Interviewer: The target is a transcription regulator PadR N-terminal domain-containing protein, with this sequence: MHGRELRGLLHPFLLLLILERPGHGYDLIDRLRAMGMPDVEPGHVYRVLRGLERDRSVISVWETTGAGPARRCYELTAKGRHDLRSWTVRLAQLDQVIGACLRRAAGAFEGTRAGHPERYAAARH

The starting design is a 90-residue minibinder: MSNEEVLQKVHEEMEKYKKEIVSEVLEEGIEDEDEELDKIDEKAKEYLEKVLKKHPELKKEVKKSRRLAEMIYLNAYDNLVEELEKEKAQ

Where do they meet?

Designer: The binder's helix 4 lies across target Y26, P42, Y46 and W62. Helix 1 rests on the target loop around P69, and helix 2 faces target R47 and R54. The site combines exposed rings with many arginines. All the structures, and every verdict on how a substitution affects binding, come from computation rather than measurement.

Interviewer: With that design as the parent sequence, what do L7→Y and E70→Q do?

Designer: The candidate ranks far lower. In the parent sequence, L7 touches target P69 and E70 forms a salt bridge with target R33. Glutamine lacks that charge, which may matter, but the new complex is too uncertain to interpret.

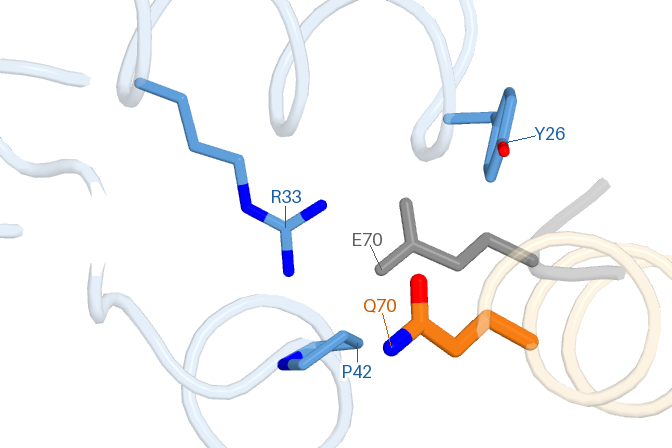
E70→Q near target Y26, R33 and P42, with the old side chain gray, the new one orange and target residues blue. Each close-up shows one of several predicted models, with close polar atoms joined by dashes; some don't hold up in repeat predictions, and the text doesn't count them.

Interviewer: And R66→A with E70→V, both in helix 4?

Designer: The predicted effect is strongly negative. Alanine removes a positive charge near target R33, but valine removes the acid that pairs with it. No reliable binding mode emerges.

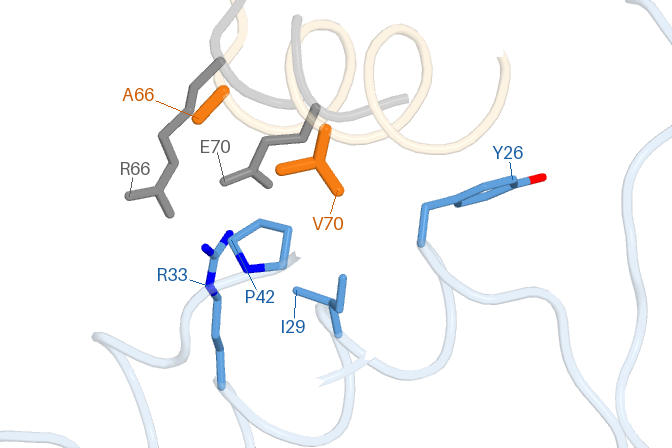
E70→V and R66→A beside target Y26, I29, R33 and P42.

Interviewer: What about H11→D and E82→H?

Designer: This is expected to be a weaker binder. Position 11 lets go of target P69. H82 stays against target W62 and adds a hydrogen bond to it, but gives up the salt bridge to target R72.

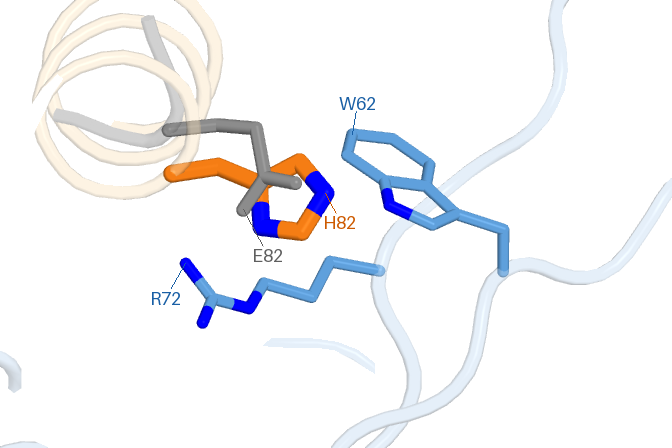
E82→H with target W62 and R72.

Interviewer: How do D34→G and E85→Y fare?

Designer: They rank lower. D34 only grazes target R47, and glycine makes no lasting contact. Y85 leans on target R50 where glutamate forms a salt bridge, possibly a poor exchange. Binder Y77 also loses its hydrogen bond to target R47.

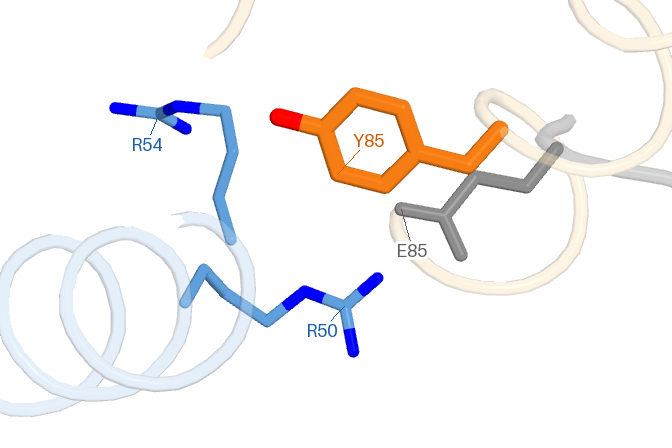
E85→Y with target R50 and R54.

Interviewer: Q8→L together with D34→Y?

Designer: That candidate is predicted to bind more weakly. Q8 touches target G68 and P69, whereas leucine keeps only P69. Y34 merely brushes target R54, apparently offering little in return.

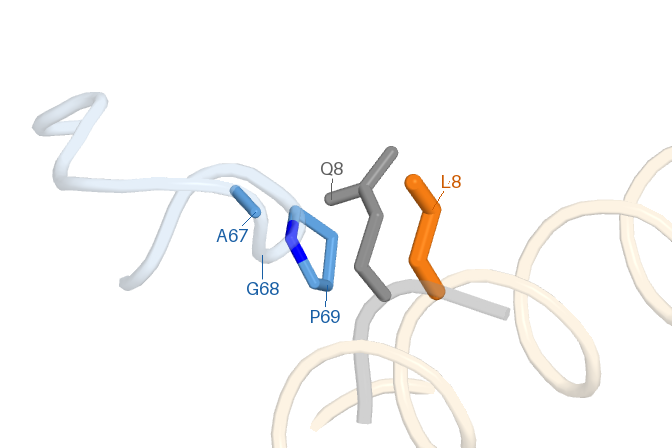
Q8→L beside target A67, G68 and P69.

Interviewer: What happens with E33→D and D78→L?

Designer: The predicted effect is negative. The shorter acid at 33 loses its salt bridge to target R54. D78 hydrogen-bonds to target Y46, touches W62 and pairs with R72, while leucine only rests against Y46, so lost polar contacts may be the cost.

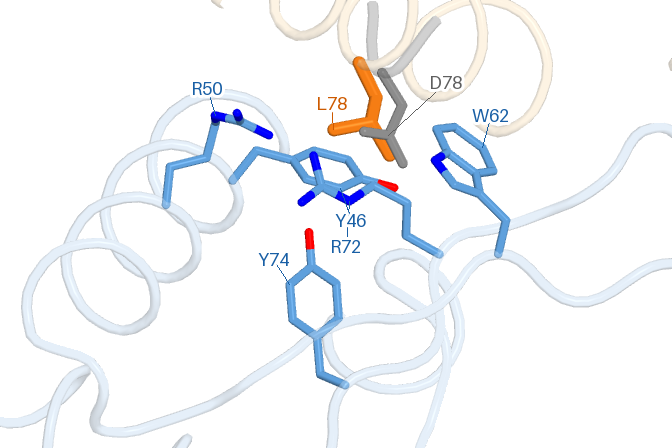
D78→L among target Y46, W62 and R72.

Interviewer: And Q8→D with D34→I?

Designer: This is expected to be a much weaker binder. It shortens a side chain on the target's P69 loop and removes an acid near target R47. With no dependable placement, the cause stays open.

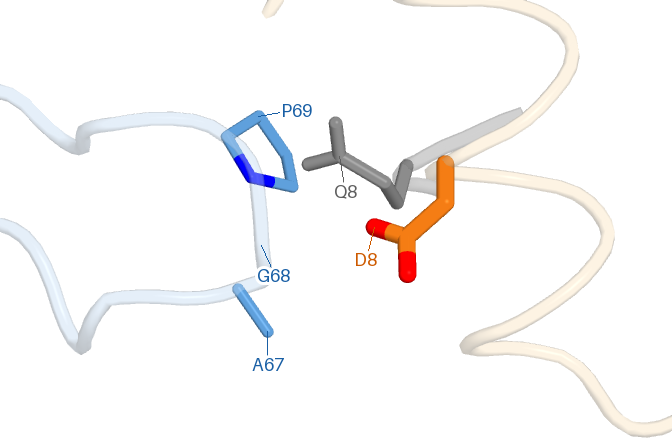
Q8→D beside target A67, G68 and P69.

Interviewer: What of L37→E and E70→P?

Designer: The candidate ranks lower. Position 37 trades packing against target R47 for a salt bridge to target R54. Proline loses the bridge to target R33 and, lacking a backbone NH, may also strain helix 4.

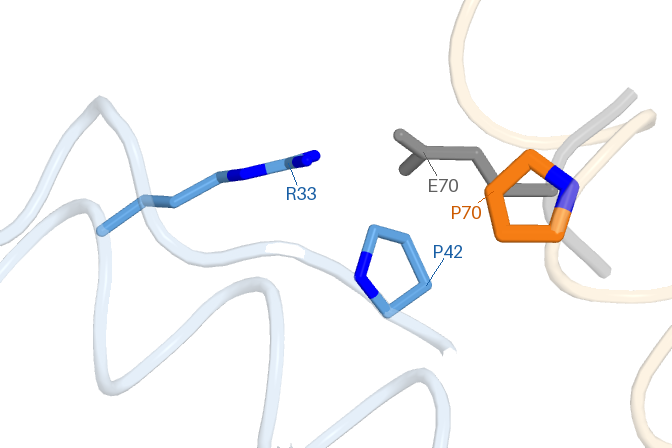
E70→P with target R33 and P42.

Interviewer: How about E70→D and Y77→G?

Designer: This is predicted to bind much more tightly, and it becomes the parent sequence. D70 keeps the bridge to target R33, despite sitting near the target's acidic D30. Y77 lies against target Y46 and hydrogen-bonds to target R47, whereas glycine bonds to Y46 through its backbone.

Elsewhere, binder D34 gains a salt bridge to target R54, L37 reaches target R50, and R66 settles against target R33. Removing the bulky ring may let the binder sit closer, though neither substitution can be credited alone.

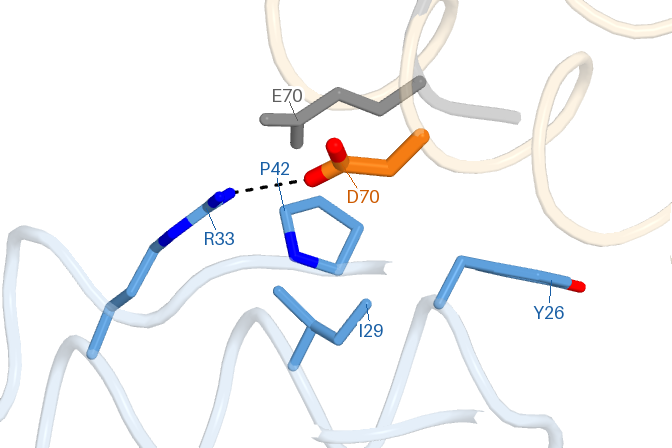
E70→D among target Y26, I29, R33 and P42.

Interviewer: From that parent sequence, what do M71→W and E82→Y do?

Designer: They rank far lower. W71 touches target Y26, as methionine does. Y82 spreads over target W62, T64 and A70 but forfeits the bridge to R72. Helix 1 loses contacts with target A67 and P69, suggesting that the larger rings shift the binder.

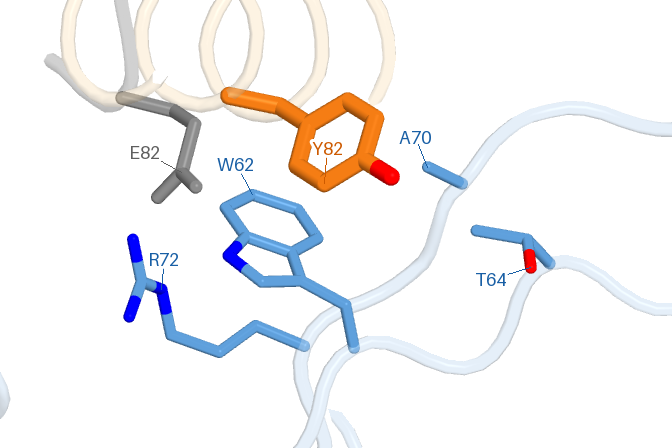
E82→Y among target W62, T64, A70 and R72.

Interviewer: And D34→E with M71→G?

Designer: The predicted effect is strongly negative. E34 preserves the bridge to target R54, but glycine leaves target Y26 almost untouched, and binder L37 loses target R47 and R50. Methionine's cover over the aromatic ring is plausibly missed.

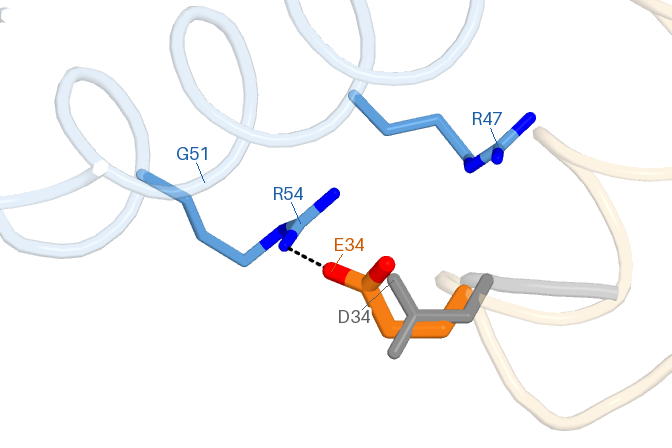
D34→E near target R47, G51 and R54.

Interviewer: What about R66→Y and D78→Y?

Designer: That is expected to be a far weaker binder. R66 now hydrogen-bonds to the backbone of target P38, and D78 links target Y46 and R72. Tyrosines may suit neither role, but the candidate has no trustworthy arrangement to inspect.

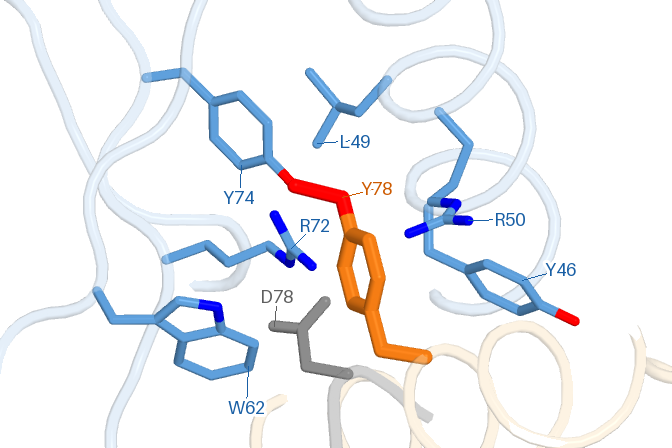
D78→Y among target Y46, W62 and R72.

Interviewer: H11→F together with L37→F?

Designer: The candidate ranks higher, and both substitutions pass into the parent sequence. F11 keeps histidine's contact with target P69, and proline stacks well against aromatic rings. F37 retains target R47 and R50 and adds Y46, so its broad face may fill that surface better.

Binder R67 also gains a bridge to target D27, and D70 meets target I29 and P42, although L74 loses target I29 and V81 loses target Y46. Each phenylalanine's share is unknown.

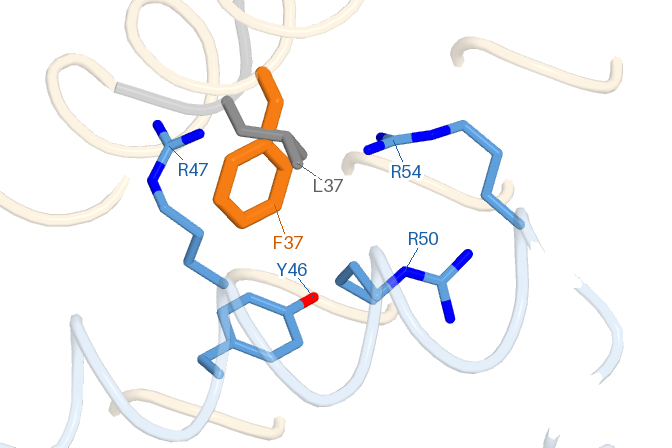
L37→F among target Y46, R47, R50 and R54.

Interviewer: How do E4→K and R66→K compare with that?

Designer: They rank far lower. E4 touches target A67, and lysine reverses its charge near an arginine-rich site. At 66, lysine keeps the charge but may not reproduce the bond to target P38. The new contacts cannot be assigned reliably.

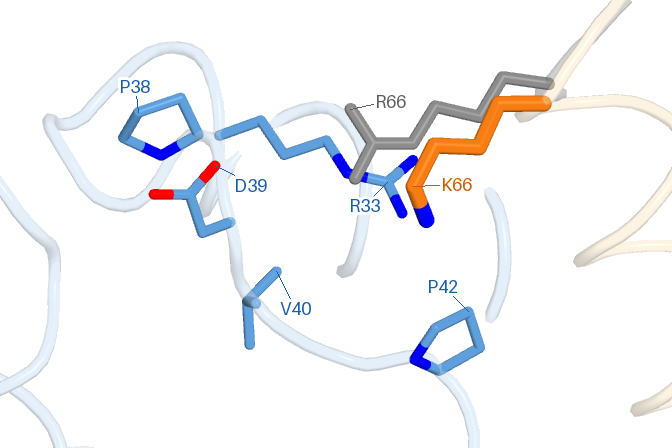
R66→K, overlaid on the parent sequence's pose, near target R33 and P38.

Interviewer: And Q8→H with D78→H?

Designer: This is predicted to bind far more weakly. Q8 rests on target P69, and D78 offers target R72 a negative charge that histidine cannot supply. That is a possible cause, but how this candidate sits is unresolved.

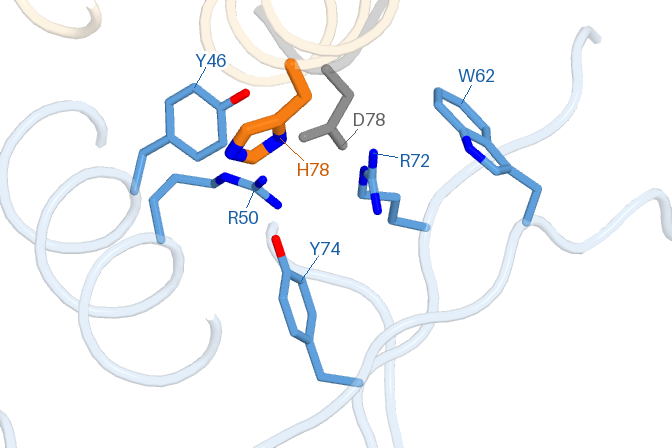
D78→H, overlaid on the parent sequence's pose, near target Y46, W62 and R72.

Interviewer: What happens with R66→L and D78→V?

Designer: The predicted effect is again strongly negative. Neither new side chain can form the hydrogen bonds that the old ones make to target P38 and Y46, and no convincing complex appears.

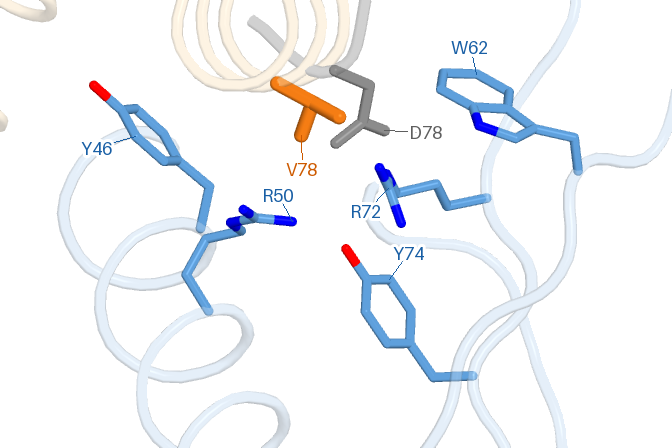
D78→V among target Y46, W62 and R72.

Interviewer: What of E4→H and E82→F?

Designer: The candidate ranks much lower. H4 leaves target A67, while binder L7 and Q8 come off target P69. F82 covers target W62, T64 and A70 but cannot form a salt bridge with R72, echoing tyrosine there.

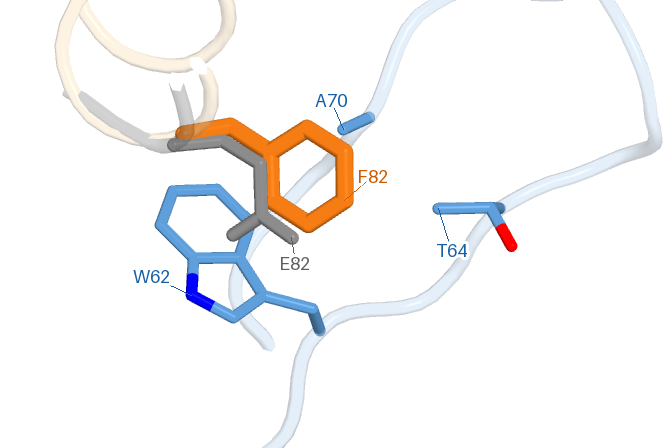
E82→F near target W62, T64 and A70, with the old binder overlaid on the new pose.

Interviewer: And Q8→K with R66→K?

Designer: It is expected to be a much weaker binder. Lysines replace the residues touching target P69 and P38. The geometry is too uncertain to explain the result, though arginine's branched, hydrogen-bonding tip may again be missed.

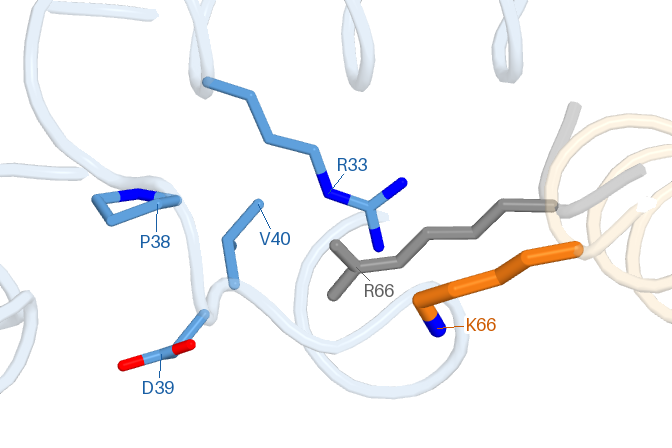
R66→K near target R33, P38, D39 and V40.

Interviewer: Which design ranks highest overall?

Designer: The one carrying H11→F, L37→F, E70→D and Y77→G. It ranks far above the start and has a confidently predicted interface: MSNEEVLQKVFEEMEKYKKEIVSEVLEEGIEDEDEEFDKIDEKAKEYLEKVLKKHPELKKEVKKSRRLADMIYLNAGDNLVEELEKEKAQ

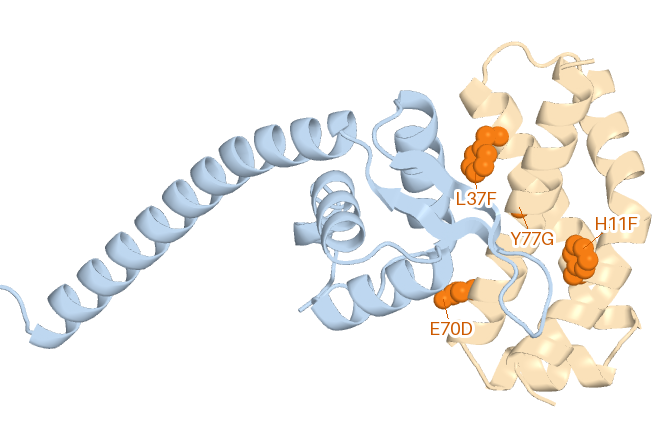
The whole final complex, with the target pale blue, the binder pale orange and the side chains changed from the start as orange spheres.

Interviewer: So what does this target want from a binder?

Designer: The predictions favor acids facing its arginines: binder D70 at target R33, D78 and E82 at target R72, E85 at target R50, and D34 and D38 at target R47. They also favor nonpolar cover for its rings, with binder F11 on target P69, F37 on target Y46, and M71 and L74 on target Y26. Binder position 77 seems to suit glycine, 66 arginine and 8 glutamine.

They argue against removing the acids at binder positions 70, 78 and 82, swapping M71 for glycine or tryptophan, replacing R66 even with lysine, or loosening helix 1 from the target's P69 loop. Because the substitutions all come in pairs, each single-position preference remains an inference.